Scientist: The target is a nitroreductase domain-containing protein from Actinomycetes. What is the site like?

Colleague: It is mostly helical, with small and hydrophobic side chains bordered by acidic ones. The structures are computed, and so is every verdict on binding drawn from them; nothing is measured.

Scientist: Here is the target: MTGNTPTKTFPIHDALEARRSPRAYSAKAELTPEQVGPLFEAARWAASSGNSQPWSFVVGFRGDEVFSTILGTLASGNALWAEHASALVANIARTHTEEGKALFHAWYDVGQAVAHLSVQATVEGILVHQMAGFDAEALGVALGLDDHHRVVTVMTLGLQGDVSDLPENLQERERAPRVRRPLGQSVSGSANYA

And here is the starting 83-residue minibinder: GKEYKIDFGKERKFKDKDGDDVSVRILKGSKKDEKNNTYIVYAIIIKRKKDKTLVVRILKYRWNYKTGELEFLKERKREQKRR

Predicted complex (target, then binder):
């Protein structure tokens, strides 16, 4: 944790406040399936529309084929730091039932599952960073996904590394103060905070 | 001893002989095996054909950093026509 914490209007759980999206990972630290298991368990307990549970996750650990496959589809600006993570995960939404009915909230539901995962990771001391900068079509093909499944985001899992190992522009971003808009800009109606 | 090096992670883009767009990236896939002077490496090749077919090849090699030899081990290839 390298930035100022924004002023809170109300207290929140420490894990929610502490959660961040860092880029400086230890290139030596490894994570095992047992260590990441609680993260995916937390995701499994997320609410979903109609209990559809449309999330799925493809996990690669640094040095294995799955990790290399995901890494190979990242935009170069992301690959340069994400390669040092202990794991890369493709976060996948099932967009249709087997019968072909659209699951309108699948993207939203995957977002909730990953939010659960991210908070659990903070409790476990595991860092998470989601990214959109990847070739989603190529990754979907590489993973054998059909047209009822799509990769929503790719995320890193890892342990804290040295910020000084990042390129200077990314060091600046890592150290930047955290910013949150005033609560009243996102909440309105009967609960008015501004 | 002399060691041969690979530019791991560098994306190279080009058009092949058929005019298809190709992207290649070579990635380090294992820890150094000092007994045998090797790494596992992966080449990730993404080709976008004119007919909108997307081809992804994942090539696994053993790289000897003392000799410069690259031993092919395995290929996984998947393709899909895009809409």

How do they meet?

Colleague: The binder lays its strands across the target's helices around Ser68 and Val141, with basic side chains reaching the target's Glu65, Asp135 and Glu137. Each design is compared with the incumbent, the best so far.

Scientist: What does p.Arg12Tyr do, in the binder's first strand?

Colleague: It is predicted to bind better and becomes the incumbent. Neither side chain keeps a steady hold on the target, so the contacts don't explain the gain.

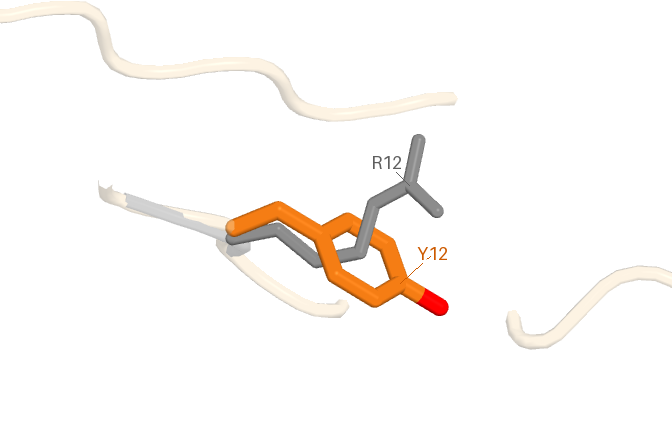
The p.Arg12Tyr change has no target residue near enough to draw; close-ups show old side chains in gray, new ones in orange and target residues in blue. These views use one predicted model apiece and draw its polar contacts as dashes; the text counts only contacts that most of the models share.

Scientist: And p.Leu54Asn, in the fourth strand?

Colleague: Predicted affinity falls sharply. The leucine rests against the target's Glu137, Ala138 and Val141, while the asparagine design has no reliable placement. A polar amide probably suits this largely nonpolar patch poorly.

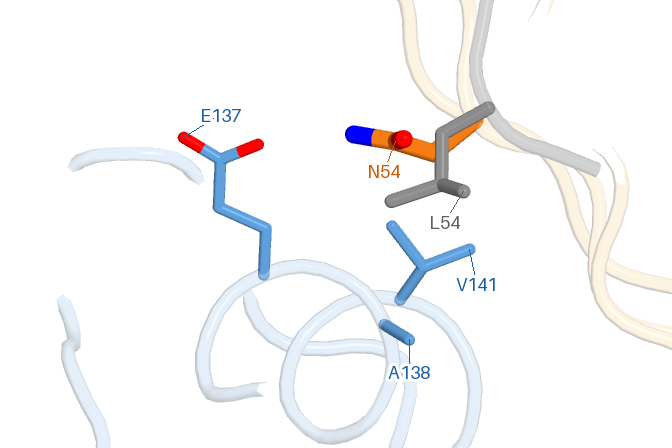
The p.Leu54Asn change beside target Glu137, Ala138 and Val141.

Scientist: What about p.Lys31Leu/p.Tyr42Phe?

Colleague: That design is predicted to bind far worse. The binder's loop residue Lys31 forms a salt bridge with target Glu30, and its Tyr42, in the third strand, lies against target Asp64, Glu65 and Ser68. With the charge and hydroxyl gone, the docking becomes uncertain, and either loss could be responsible.

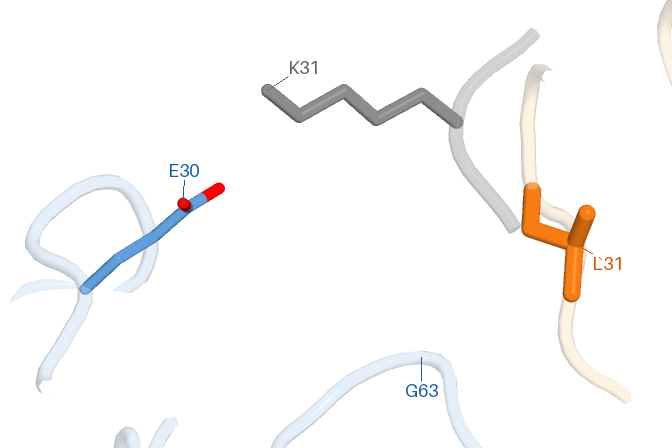
The p.Lys31Leu change, overlaid on the earlier pose, with target Glu30 and Gly63.

Scientist: How does p.Leu27Asn fare, in the second strand?

Colleague: Predicted affinity rises, making this the incumbent. Leucine touches the target's Ser68 and Leu71, and asparagine keeps only Leu71. A polar group may sit more comfortably here, though the contacts alone don't show why.

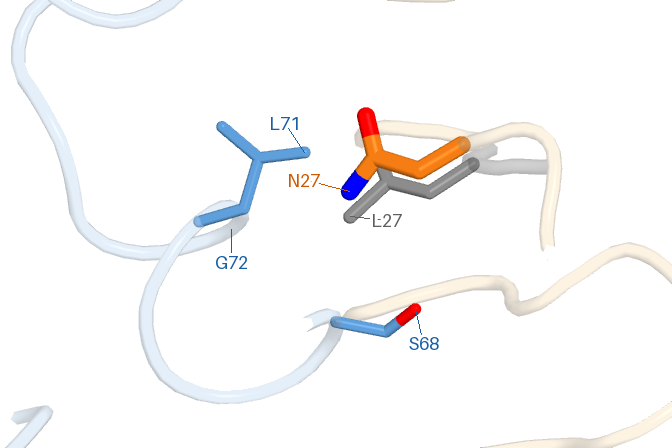
The p.Leu27Asn change near target Ser68, Leu71 and Gly72.

Scientist: And p.Arg78Asn, in the fifth strand?

Colleague: Predicted affinity decreases greatly. The arginine lies along the target's Val141, Leu143 and Gly144 and hydrogen bonds to the backbone of Ala142. Asparagine leaves no trustworthy pose, perhaps because it offers neither that reach nor a nonpolar surface.

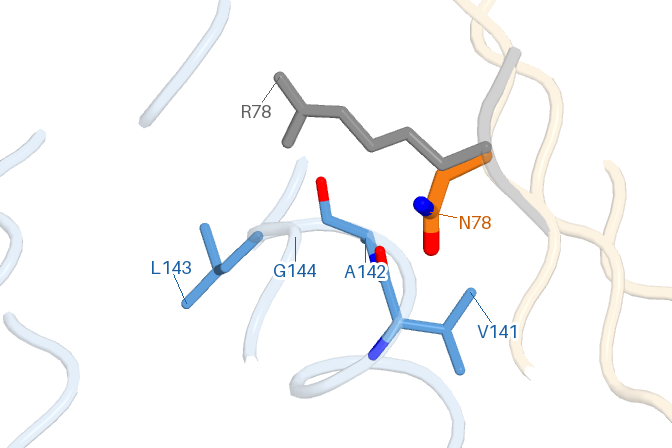
The p.Arg78Asn change, overlaid on the earlier pose, with target Val141 through Gly144.

Scientist: What happens with p.Lys17Asp/p.Arg78Asn?

Colleague: It too is predicted to bind far worse, again without a dependable pose. The binder's Lys17 is in a loop with no lasting target contact. The asparagine alone is enough for such a drop, and the added aspartate doesn't rescue it.

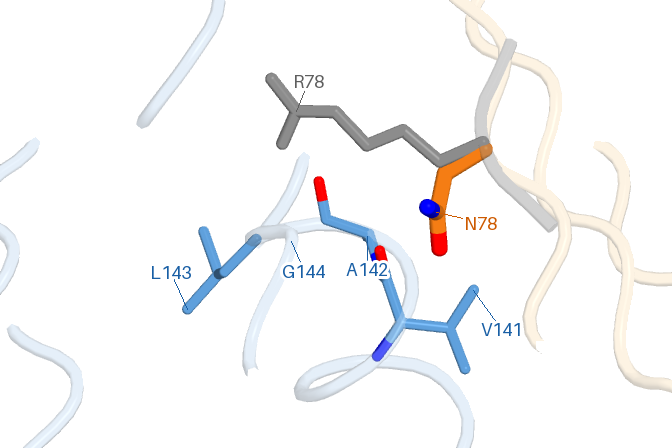
The p.Arg78Asn change from this pair, overlaid on the earlier pose, with target Val141 through Gly144.

Scientist: What of p.Gln80Glu, further along the fifth strand?

Colleague: Predicted affinity is about the same, so the incumbent stays. Glutamate still leans on the target's Val141 but loses glutamine's hydrogen bond to the Leu145 backbone. That bond appears dispensable when the side chain keeps its shape.

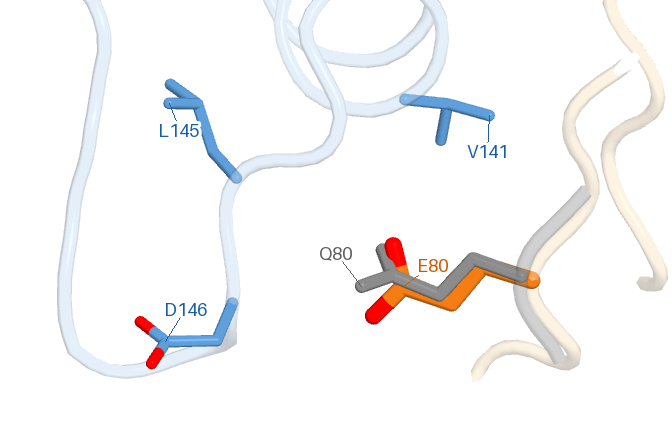
The p.Gln80Glu change near target Val141, Leu145 and Asp146.

Scientist: And p.Asn27Phe/p.Val56Leu/p.Arg78Phe?

Colleague: Predicted affinity falls steeply. In the incumbent, Asn27 meets target Leu71, Arg78 bonds to the target backbone, and fourth-strand Val56 nestles against target Ala138, Val141 and Ala142. The new design finds no convincing fit. Bulkier hydrophobic groups may crowd the interface, but no single change can be blamed.

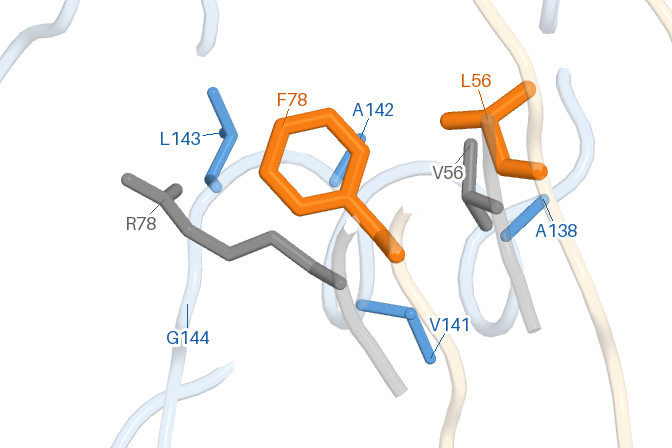
The p.Arg78Phe and p.Val56Leu changes with target Ala138 and Val141 through Gly144.

Scientist: What does p.Arg25Leu/p.Asn27Asp/p.Arg78Leu give?

Colleague: It is predicted to bind worse, and in a different pose. The incumbent's Arg25, in the second strand, hydrogen bonds to target Ser76 and the backbone of Leu71 and Leu74, which leucine's side chain cannot do. The binder's Leu25 and Asp27 now meet target Val141, while its Leu78 crosses to target Ser68, Leu71 and Gly72. The lost polar contacts may help set the orientation.

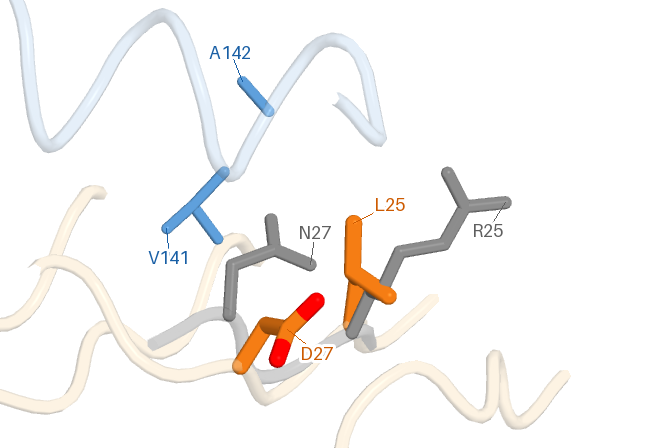
The p.Arg25Leu and p.Asn27Asp changes near target Val141 and Ala142, with the old binder overlaid on the new pose.

Scientist: How about p.Leu54Gly/p.Ile58Leu/p.Arg76Met?

Colleague: Predicted affinity decreases heavily, and no pose is credible. Glycine removes the side chain covering target Ala138 and Val141, leucine reshapes the one against target Thr69, and methionine cannot keep the salt bridge to target Glu65. Any of these could contribute.

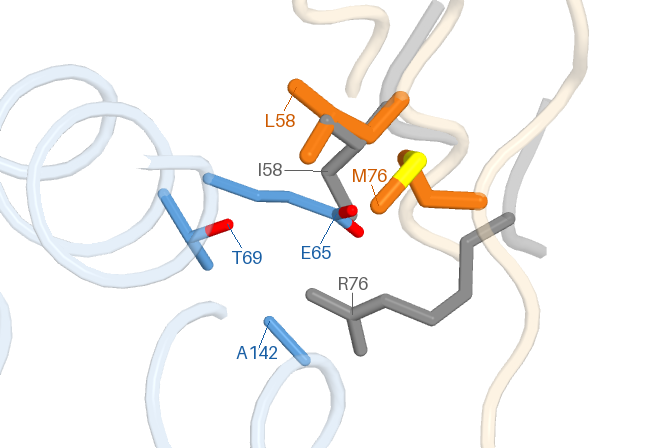
The p.Arg76Met and p.Ile58Leu changes, overlaid on the earlier pose, with target Glu65, Thr69 and Ala142.

Scientist: And p.Gln80Met?

Colleague: This one is predicted to bind worse. Methionine only grazes the target's Val141, Leu145 and Asp146, and a new hydrogen bond from binder Asn27 to the target's Ser68 backbone doesn't compensate. Since glutamate also loses the Leu145 bond without a penalty, looser packing is the likelier cause.

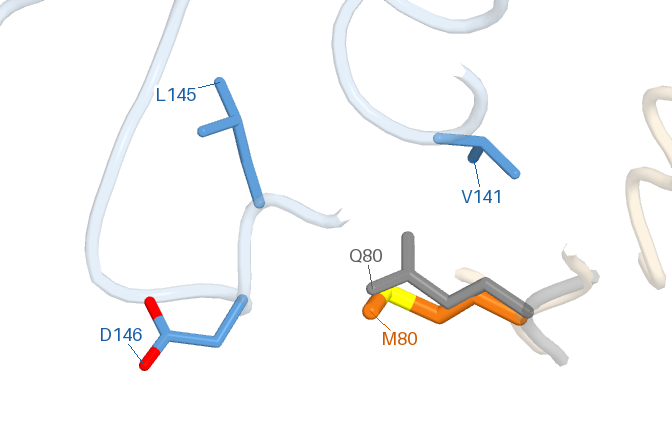
The p.Gln80Met change near target Val141, Leu145 and Asp146.

Scientist: What about p.Leu54Val/p.Arg76Lys/p.Arg78Ala?

Colleague: Predicted affinity holds roughly level, and the incumbent remains. Valine keeps contact with target Glu137 and Val141, lysine preserves the salt bridge to Glu65, and alanine sits against Val141 and Ala142 without arginine's backbone bond. So the binder's Arg78 is replaceable, at least in this combination. A small nonpolar group may fit where asparagine's amide does not.

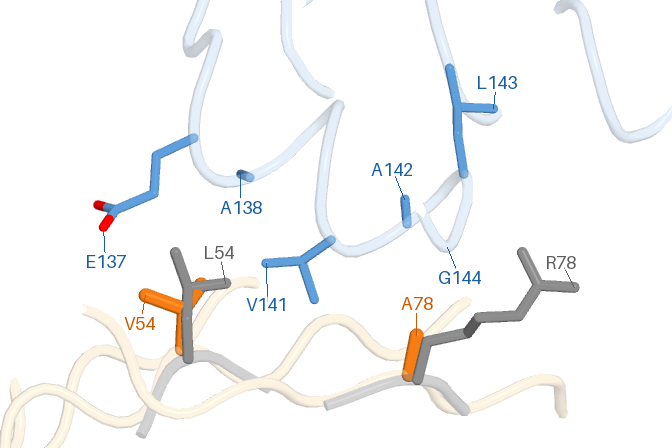
The p.Arg78Ala and p.Leu54Val changes with target Glu137, Ala138, Val141 and Ala142.

Scientist: How does p.Arg48His/p.Leu54Ile compare?

Colleague: Predicted affinity increases, and it takes over as incumbent. Histidine, in the third strand, trades salt bridges with target Asp135 and Glu137 for a hydrogen bond to Asp135. Isoleucine keeps leucine's contacts, and its branched shape generally suits strands. Elsewhere, binder Glu11 bonds to target Ser76, binder Ile44 touches Ser68, and binder Ile46 touches Thr73. The credit can't be divided between the changes.

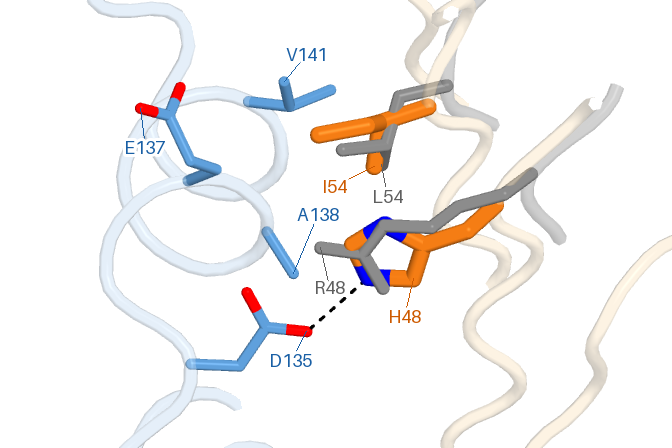
The p.Leu54Ile and p.Arg48His changes with target Asp135, Glu137, Ala138 and Val141.

Scientist: And p.Arg25Lys/p.Gly29Ala/p.His48Arg?

Colleague: The design is predicted to bind better and is the new incumbent. Lysine keeps hydrogen bonds to the target's Gly72 and Leu74 backbone, giving up those to Leu71 and Ser76. Alanine, in a loop, settles against target Gly63, which glycine only brushes. Arginine restores the salt bridges to target Asp135 and Glu137, while the recent gains by binder Glu11, Ile44 and Ile46 disappear. The benefit can only be assigned to the set.

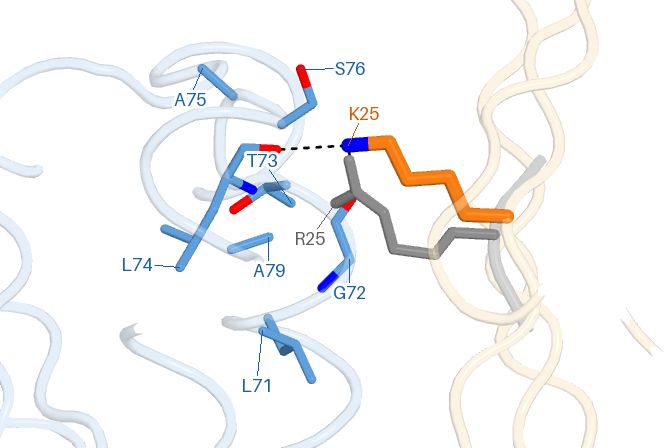
The p.Arg25Lys change near target Leu71, Gly72, Leu74 and Ser76.

Scientist: What does p.Gln80Tyr do?

Colleague: Predicted affinity falls a long way. Tyrosine touches the target's Val141, Asp146 and Asp147 and hydrogen bonds to Asp147, but the Leu145 bond goes, and binder Arg76 stops packing against target Glu65. The ring may nudge the strand out of place, though the contacts hardly account for so large a drop.

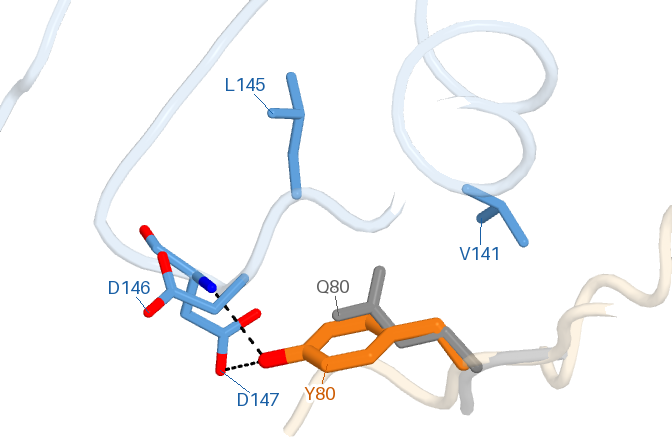
The p.Gln80Tyr change with target Val141, Leu145, Asp146 and Asp147.

Scientist: And p.Asn27His?

Colleague: Predicted affinity is essentially unchanged, so the incumbent stands. Histidine meets target Leu71 as asparagine does, and binder Ile54 picks up contact with target Ala138. Either polar side chain seems acceptable here.

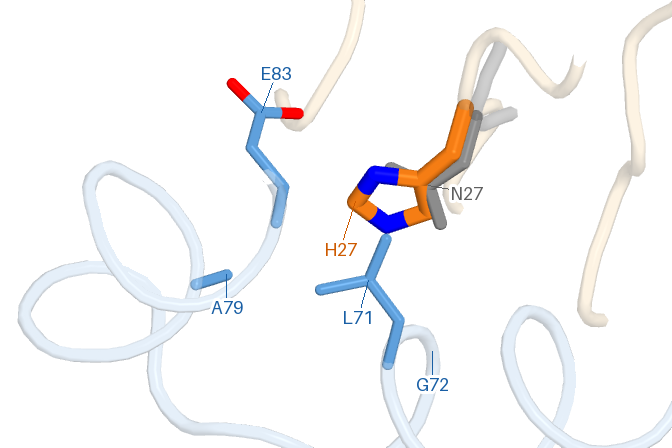
The p.Asn27His change near target Leu71, Gly72, Ala79 and Glu83.

Scientist: Which design comes out best overall?

Colleague: The one carrying p.Arg12Tyr/p.Arg25Lys/p.Leu27Asn/p.Gly29Ala/p.Leu54Ile, with Arg48 restored. It is predicted to bind far better than the start, with a confidently modelled interface.

Its sequence is: GKEYKIDFGKEYKFKDKDGDDVSVKINKASKKDEKNNTYIVYAIIIKRKKDKTIVVRILKYRWNYKTGELEFLKERKREQKRR

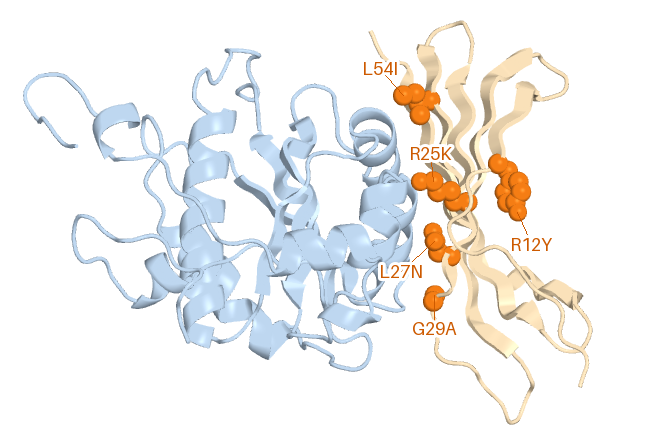
The final complex, with the target pale blue, the binder pale orange and side chains that differ from the start as orange spheres.

Scientist: So what does this target want from a binder?

Colleague: The predictions favor compact hydrophobic side chains over the target's Ala138, Val141 and Ala142, supplied by binder Ile46, Ile54 and Val56. Binder Tyr42, Ile44 and Ile58 cover the other helix, around target Ser68, Thr69 and Gly72. Several of these are never varied alone, so their roles rest mainly on contacts.

At the rim, the favored design has positive charges at binder positions 48, 74 and 76 facing the target's acids, and a long basic side chain at 25 bonding to its backbone. The predictions also favor asparagine or histidine at binder position 27, glutamine or glutamate at 80, and arginine at 78, where alanine is tolerated in one combination. Tyrosine at 12 helps for reasons the contacts don't reveal.

They argue against asparagine at 54 or 78, methionine or tyrosine at 80, and combinations that swap the rim's charged side chains for bulky hydrophobic ones.